Client: The site on this bacterial HEPN domain-containing protein mixes greasy side chains with acidic ones, and has aromatic rings and a lysine nearby. How does a small helical binder cover the nonpolar surface while accommodating the charges?

The target sequence is MAKPNTLLINKLREAASNIASGKDYNWGHVGKCNCGHLVQAITPMDSKDIYYTAQRQKLDEWSEFAHDYCPASGMPVDNMIDTLLDAGLEVQDIPHLEYLSNTKVLSELPGGFRYLQKGSKEDAITYMKTWADVLEKELV

The starting binder, of 73 residues, is SSAREKLREMIKILSRKFHEAGNPEMLKYLQEILKKIDSFTEEQILRIMVKLMFMHKFHFGFDGPDEILALFQ

Predicted complex (target, then binder):
């Protein structure tokens, strides 16, 4: 599990809030899935101006491109992985975030341990908030 | 070395699933990774494993991801 850090805690909560407020959620798209929403929260708006003003259509097209699993040409997935690792995720955190499955996080869920439903918008929000709470308890 | 063995097992699982799905292009791609597996650093192995998790997600969705997820435990 990622080591506690304030940036990651804040960005987990921001991603959960963005999903809850009606930002487009689609588990089947790399830009709109669990990891995609966290990456969107981490990426600053000014660096998005260089990348994003001409490229918004390409981000959605890169969701479709993420069906292309060629390691040499998987640039949008590589950028997402780099962003997440630089924010302090360990490699195992990435599949666990995508599938809402880290048992340390699940043990701290409101109402106690339960398995979450993959692709559930509501369960993704709960998982991200709970993971931020777990990390925040470890800051001290 | 432990991450390398997990990648070998992941390629075995995916090769079975793509063979059953009749996808020879993906089988060829996995074989290319396997040919080079001993030359990869641990960082490269872990990155390839995450990419293959996304490949499984996009091709099979919720159809049997538990075998893949177990390799990240």
């Amino acid at each position: 599990m990622a080591k506690p850090n304030t940036l990651l805690i804040n960005k987990l909560r921001e991603a959960a809030s963005n999903i809850a407020s009606g930002k487009d959620y689609n588990w089947g798209h790399v830009g709109k899935c669990n990891c995609g929403h966290l990456v969107q929260a981490i990426t600053p708006m000014d660096s998005k101006d260089i990348y994003y003003t001409a490229q918004r259509q390409k981000l959605d097209e890169w969701s479709e491109f993420a069906h292309d699993y060629c390691p040499a040409s998987g640039m949008p997935v590589d950028n997402m992985i780099d962003t997440l690792l630089d924010a302090g995720l360990e490699v195992q955190d990435i599949p666990h975030l995508e599938y809402l499955s880290n048992t340390k996080v699940l043990s701290e869920l409101p109402g106690g341990f339960r398995y979450l439903q993959k692709g559930s918008k509501e369960d993704a929000i709960t998982y991200m908030k709970t993971w931020a709470d777990v990390l925040e308890k470890e800051l001290v | 070395s432990s991450a390398r063995e997990k990648l070998r097992e992941m390629i075995k699982i995916l090769s079975r699933k793509f063979h059953e799905a009749g996808n020879p292009e993906m089988l060829k791609y996995l074989q290319e990774i396997l040919k080079k597996i001993d030359s990869f650093t641990e960082e490269q192995i872990l990155r390839i494993m995450v990419k293959l998790m996304f490949m499984h997600k996009f091709h099979f969705g919720f159809d049997g991801p538990d075998e893949i997820l177990a390799l990240f435990q």

Consultant: We can compare each design with the best so far, which I call the parent sequence. All structures and effects here are computed, with no laboratory measurement behind them. Swaps always refer to the binder, whose third helix initially supplies most of the contacts.

Client: What does F54L do?

Consultant: It is predicted to impair binding. From the third helix, the phenylalanine reaches target V77, M80, I94 and E98, whereas leucine reaches only V77. Leucine is still hydrophobic, so the likely problem is that it fills less of this pocket.

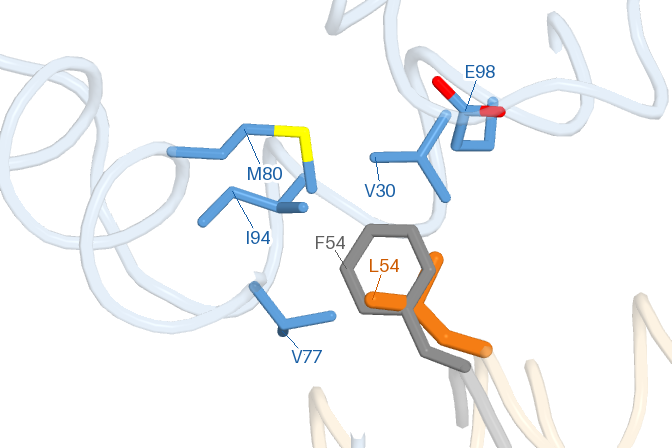
F54L near target V77, M80, I94 and E98, with the old side chain gray, the new one orange and target residues blue. Here and below, any dashes link polar atoms that lie close in one sampled model; some don't hold up in repeat predictions, and the text doesn't count them.

Client: And K57I, a turn along that helix?

Consultant: Predicted binding is about the same. Lysine makes a salt bridge with target E98 and a hydrogen bond to the W27 backbone, while isoleucine just rests against E98. The binder shifts and gains contacts elsewhere, which may compensate.

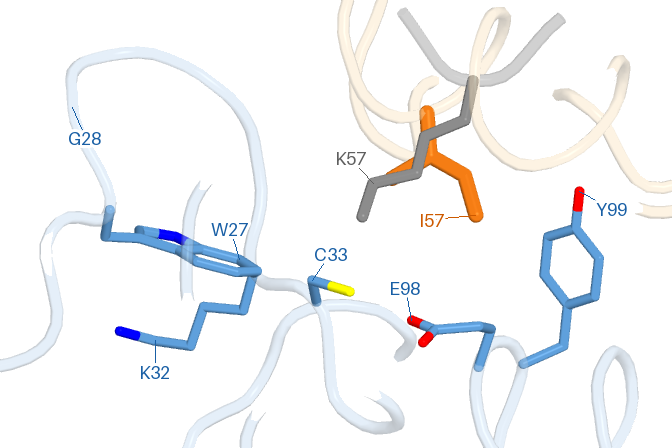
K57I beside target W27 and E98.

Client: What about R47G+F54T?

Consultant: Predicted binding is weaker. Glycine gives up the arginine's salt bridges to target D78 and D82, threonine finds no lasting contact in the pocket, and the binder moves. Either loss could be responsible.

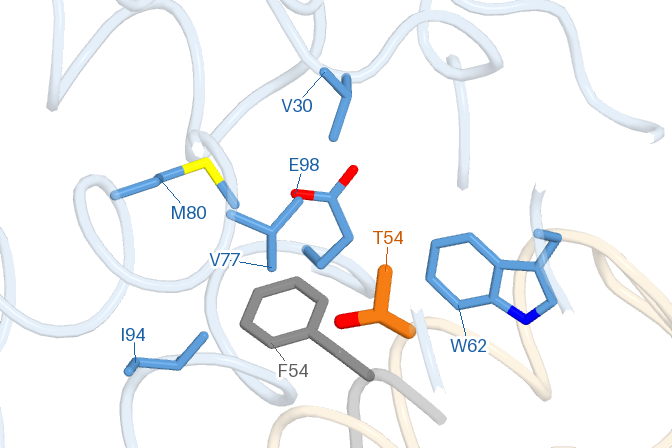
F54T with target V77, M80, I94 and E98.

Client: How does H59K+P65A fare?

Consultant: This design is predicted to boost binding and becomes the parent sequence. The histidine's hydrogen bond to target Y69 disappears, and lysine has no stable partner. In the fourth helix, alanine trades proline's contact with target Y99 for W27 while keeping K118. The binder resettles, bringing its F54 against target I81. A better overall seating may explain the gain, but neither swap can be credited alone.

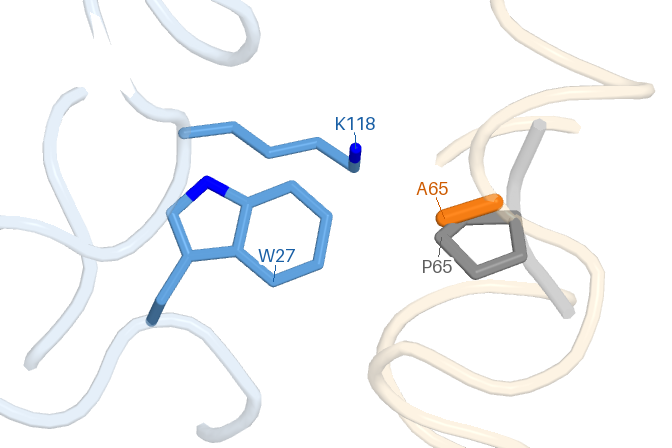
P65A near target W27 and K118, with the old binder overlaid on the new pose.

Client: What happens with Y29H+F72H?

Consultant: Predicted binding hardly changes, so the parent sequence stays. In the second helix, position 29 leaves target Y69 for S63 and H67. Near the binder's end, histidine lies against target P95 as phenylalanine does, suggesting that a more polar ring is acceptable there.

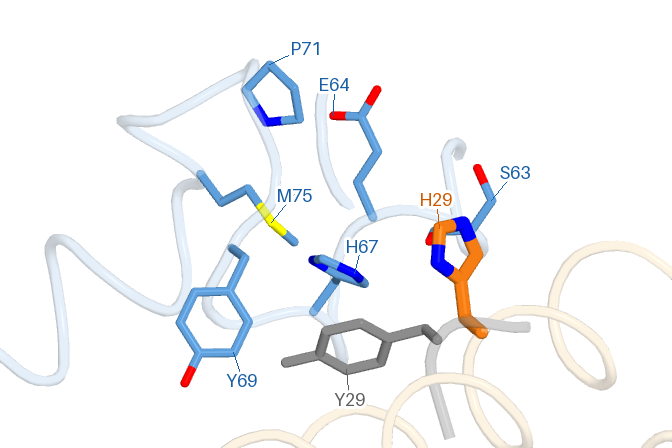
Y29H among target S63, H67 and Y69.

Client: And L46Y+M53R?

Consultant: The pair is predicted to diminish binding sharply. Tyrosine presses on target V91, which leucine only grazes. Arginine keeps methionine's contacts with target P95 and Y99 and hydrogen-bonds to Y99, but loses E98. The binder shifts and sheds contacts elsewhere, so the extra bulk or charge may fit poorly.

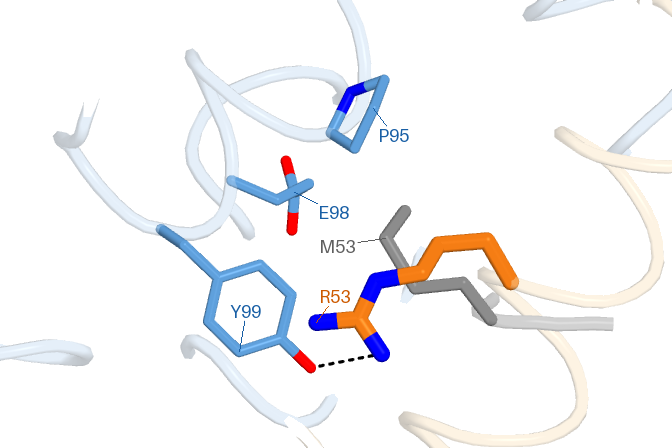
M53R beside target P95, E98 and Y99.

Client: What about L46V+F54E?

Consultant: Predicted binding is much weaker. Valine makes contact with target V91. In the parent sequence, F54 nestles among target C35, V77, M80, I81, I94 and E98; glutamate keeps V77 and M80, adds V30 and sits close to the like charge of E98. Repulsion and the cost of burying an acid are plausible causes, though valine's share is unknown.

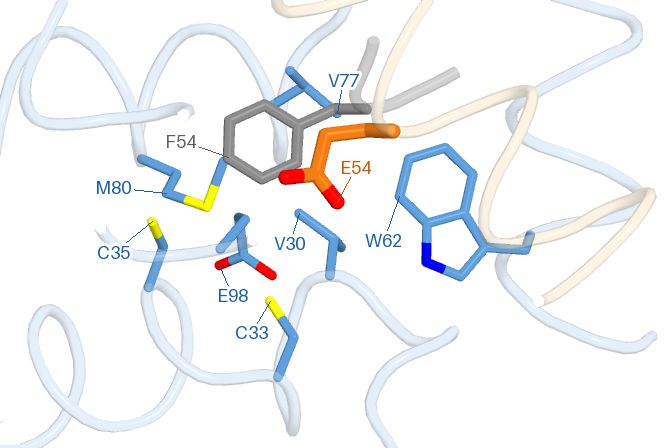
F54E with target V30, V77, M80 and E98.

Client: What does F54A+F58D give?

Consultant: It is predicted to impair binding. Alanine loses hold of the pocket. One turn on, aspartate gives up the ring's contacts with target H29, V30 and C33 and merely brushes A72 and S73. The binder shifts, probably because so much nonpolar surface is gone.

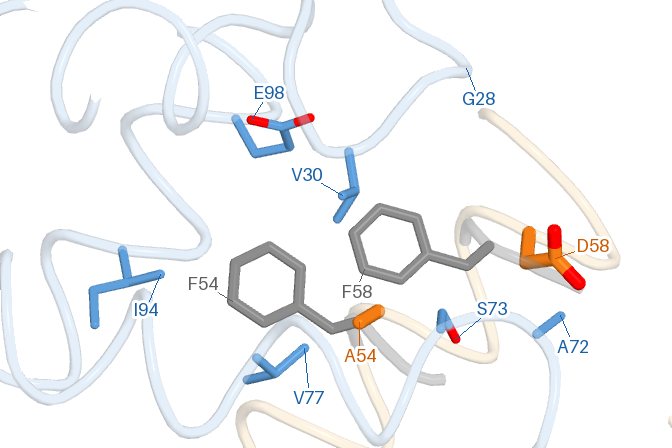
F54A+F58D with target V30, A72, S73, V77 and I94.

Client: And F58Y+F62W?

Consultant: Predicted binding is weaker. Tyrosine keeps target V30 but exchanges H29 and C33 for G28, L59 and W62. In the binder's loop, tryptophan meets the same target residues as phenylalanine: W27, K118 and G119. The larger rings may crowd the site, but the contacts give no clear explanation.

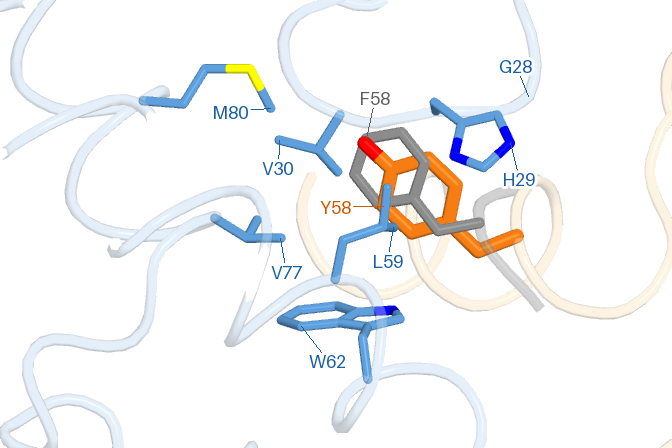
F58Y among target G28, V30, L59 and W62.

Client: How about V50F+K57R?

Consultant: This design is predicted to diminish binding greatly. Arginine preserves lysine's hydrogen bond to target W27 and salt bridge to E98. Phenylalanine keeps valine's contacts with target I81 and I94 but loses P95, while binder R47 and F54 both come off I81. I suspect the bulky ring displaces its neighbours, although the swaps are not separated.

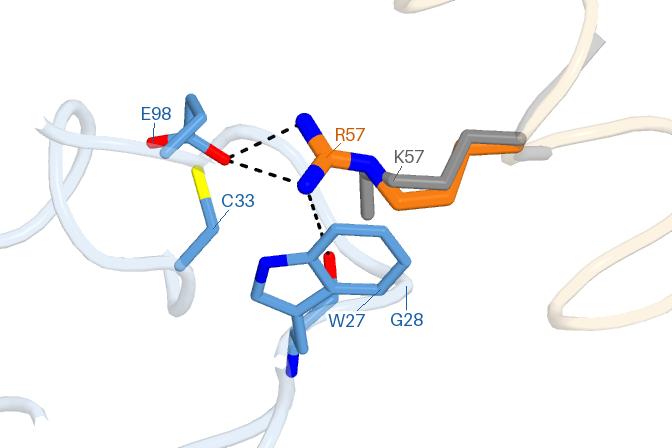
K57R near target W27, G28 and E98, with the old binder overlaid on the new pose.

Client: What comes of F54M+D66W?

Consultant: Predicted binding is far weaker. Methionine retains target C35, V77, M80 and I81 but misses I94 and E98. In the fourth helix, tryptophan only skims target K118, with which aspartate forms a salt bridge. An incompletely filled pocket and a lost charge pair could both contribute.

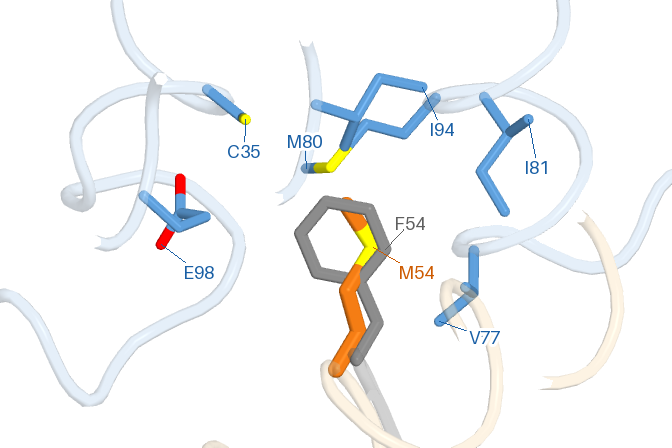
F54M with target C35, V77, M80, I81, I94 and E98.

Client: And F58A+F72Y?

Consultant: Predicted binding is essentially unchanged. Alanine loses target H29, V30 and C33 and touches L59 instead, while tyrosine keeps the contact with P95. Unless tyrosine compensates, the ring at 58 seems dispensable despite its many neighbours.

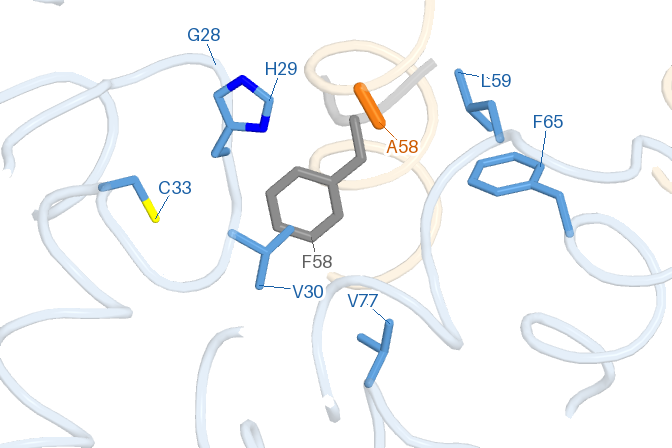
F58A near target H29, V30, C33 and L59.

Client: What about E25D+F54E?

Consultant: It is predicted to impair binding. Position 25, in the second helix, goes from no stable contact to grazing target S63 and A66. Glutamate at 54 keeps only target V77 and M80 and again lies near E98, so the mismatched acid is the likelier cause.

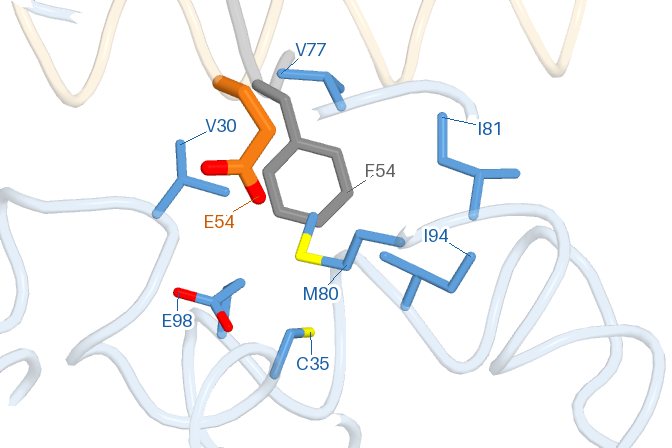
F54E among target V77, M80, I81, I94 and E98.

Client: How does V50T+M55F do?

Consultant: The pair is predicted to improve binding, and both swaps enter the parent sequence. Threonine, similar in shape to valine, holds target I81 and I94 but lets go of P95. Methionine at 55 scarcely reaches target M75, whereas phenylalanine settles against V77. The ring may extend the hydrophobic patch beside binder F54, though threonine could also contribute.

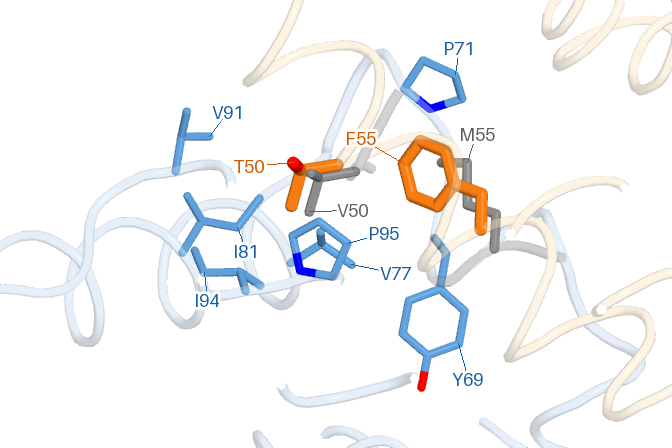
V50T+M55F with target V77, I81, I94 and P95.

Client: And R47Y+F62L?

Consultant: Predicted binding stays about level. Tyrosine replaces the salt bridges to target D78 and D82 with hydrogen bonds, keeps I81 and adds L85. Leucine retains target W27 and K118 but loses G119. A neutral hydrogen-bond donor apparently can serve these acids.

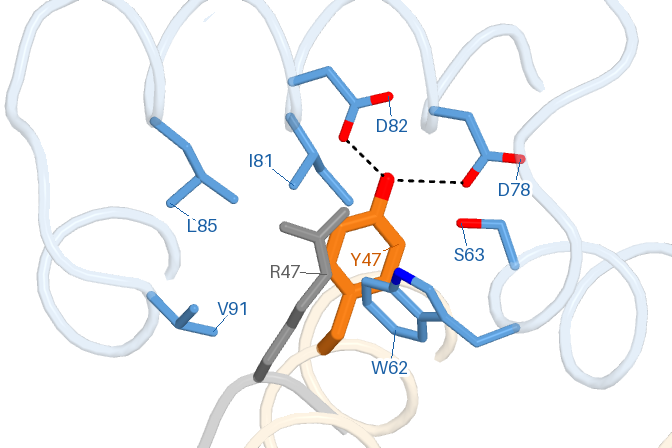
R47Y beside target D78, I81, D82 and L85.

Client: What does L69Q do?

Consultant: It is predicted to boost binding, and it joins the parent sequence. From the fourth helix, glutamine lies against target Y99 as leucine does, and adds a hydrogen bond to K118. This swap comes alone, so the gain is its own, probably because the amide accepts a bond from lysine without sacrificing the packing.

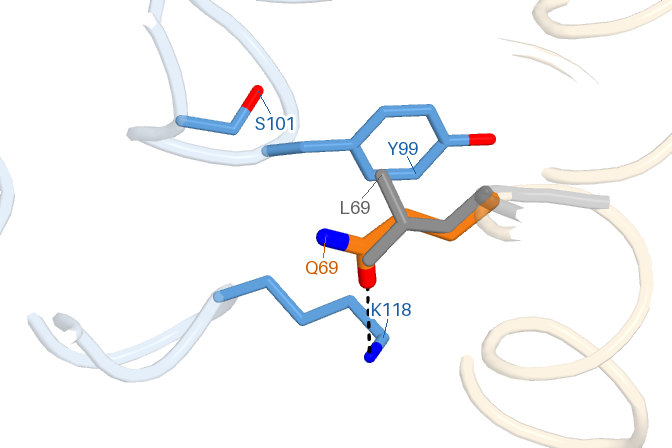
L69Q near target Y99 and K118.

Client: What about K57Q+F72L?

Consultant: There is no clear change in predicted binding, so neither swap is kept. Glutamine retains the hydrogen bond to the backbone of target W27 and replaces the E98 salt bridge with a hydrogen bond. Leucine covers target P95 and Y99 as phenylalanine does. Neither the charge at 57 nor the ring at 72 looks essential.

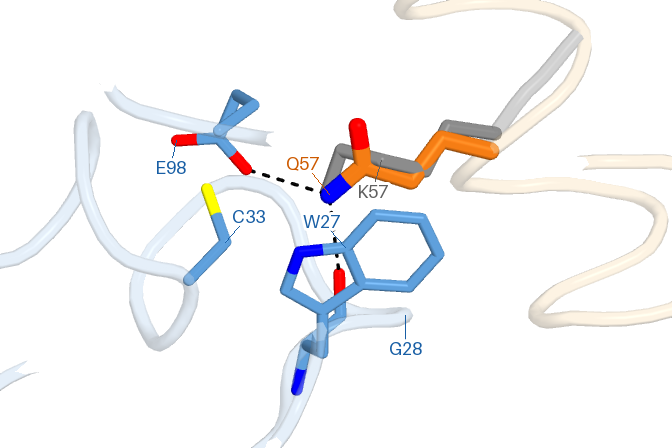
K57Q beside target W27 and E98.

Client: And F54R+Q69F?

Consultant: Predicted binding is much weaker. Arginine keeps only target M80 and I81 from the pocket and pairs with D78, while binder R47 loses its bridge to that acid and the binder shifts. Phenylalanine at 69 touches target Y99 and S101 but cannot hydrogen-bond to K118. Both swaps remove interactions that the single swaps suggest are valuable.

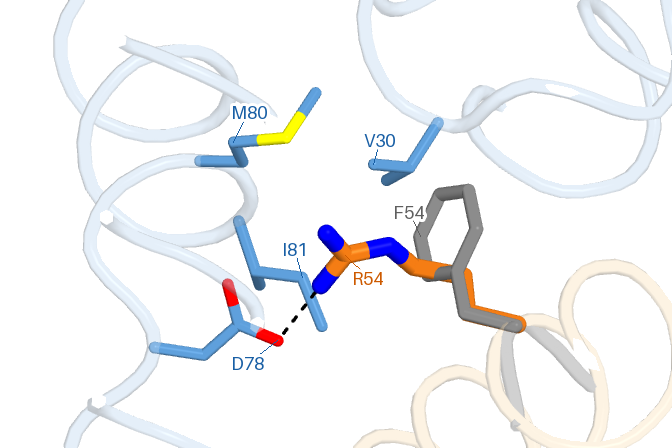
F54R near target D78, M80 and I81, with the old binder overlaid on the new pose.

Client: Which design is best overall?

Consultant: The one carrying V50T+M55F+H59K+P65A+L69Q. Its predicted binding is far stronger than the starting binder's, and its interface is modelled with confidence.

Its sequence is SSAREKLREMIKILSRKFHEAGNPEMLKYLQEILKKIDSFTEEQILRIMTKLMFFHKFKFGFDGADEIQALFQ

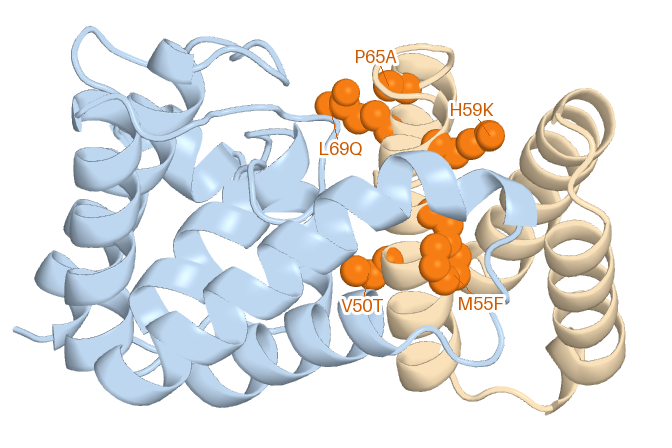
The final complex, with the target pale blue, the binder pale orange and side chains that differ from the start as orange spheres.

Client: So what does this target want from a binder?

Consultant: Above all, the predictions favor phenylalanine at binder position 54, in the pocket of target C35, V77, M80, I81, I94 and E98. Every design replacing it has weaker predicted binding, although only leucine is examined alone. Around it they favor a compact residue at 50 against target I81 and I94, methionine at 53 over P95 and Y99, and phenylalanine at 55 on V77, with that evidence coming from paired swaps.

At the rim, they favor glutamine at 69 to bond with target K118, alongside the retained aspartate at 66, and alanine at 65 together with lysine at 59. Arginine or tyrosine at 47 can engage target D78 and D82. Positions 57, 58, 62 and 72 each tolerate some alternatives. The predictions argue against shrinking or charging position 54 and, less certainly, against bulkier side chains at 46, 50 and 53, enlarging both rings at 58 and 62, or trading the polar partners of target K118 for aromatic rings.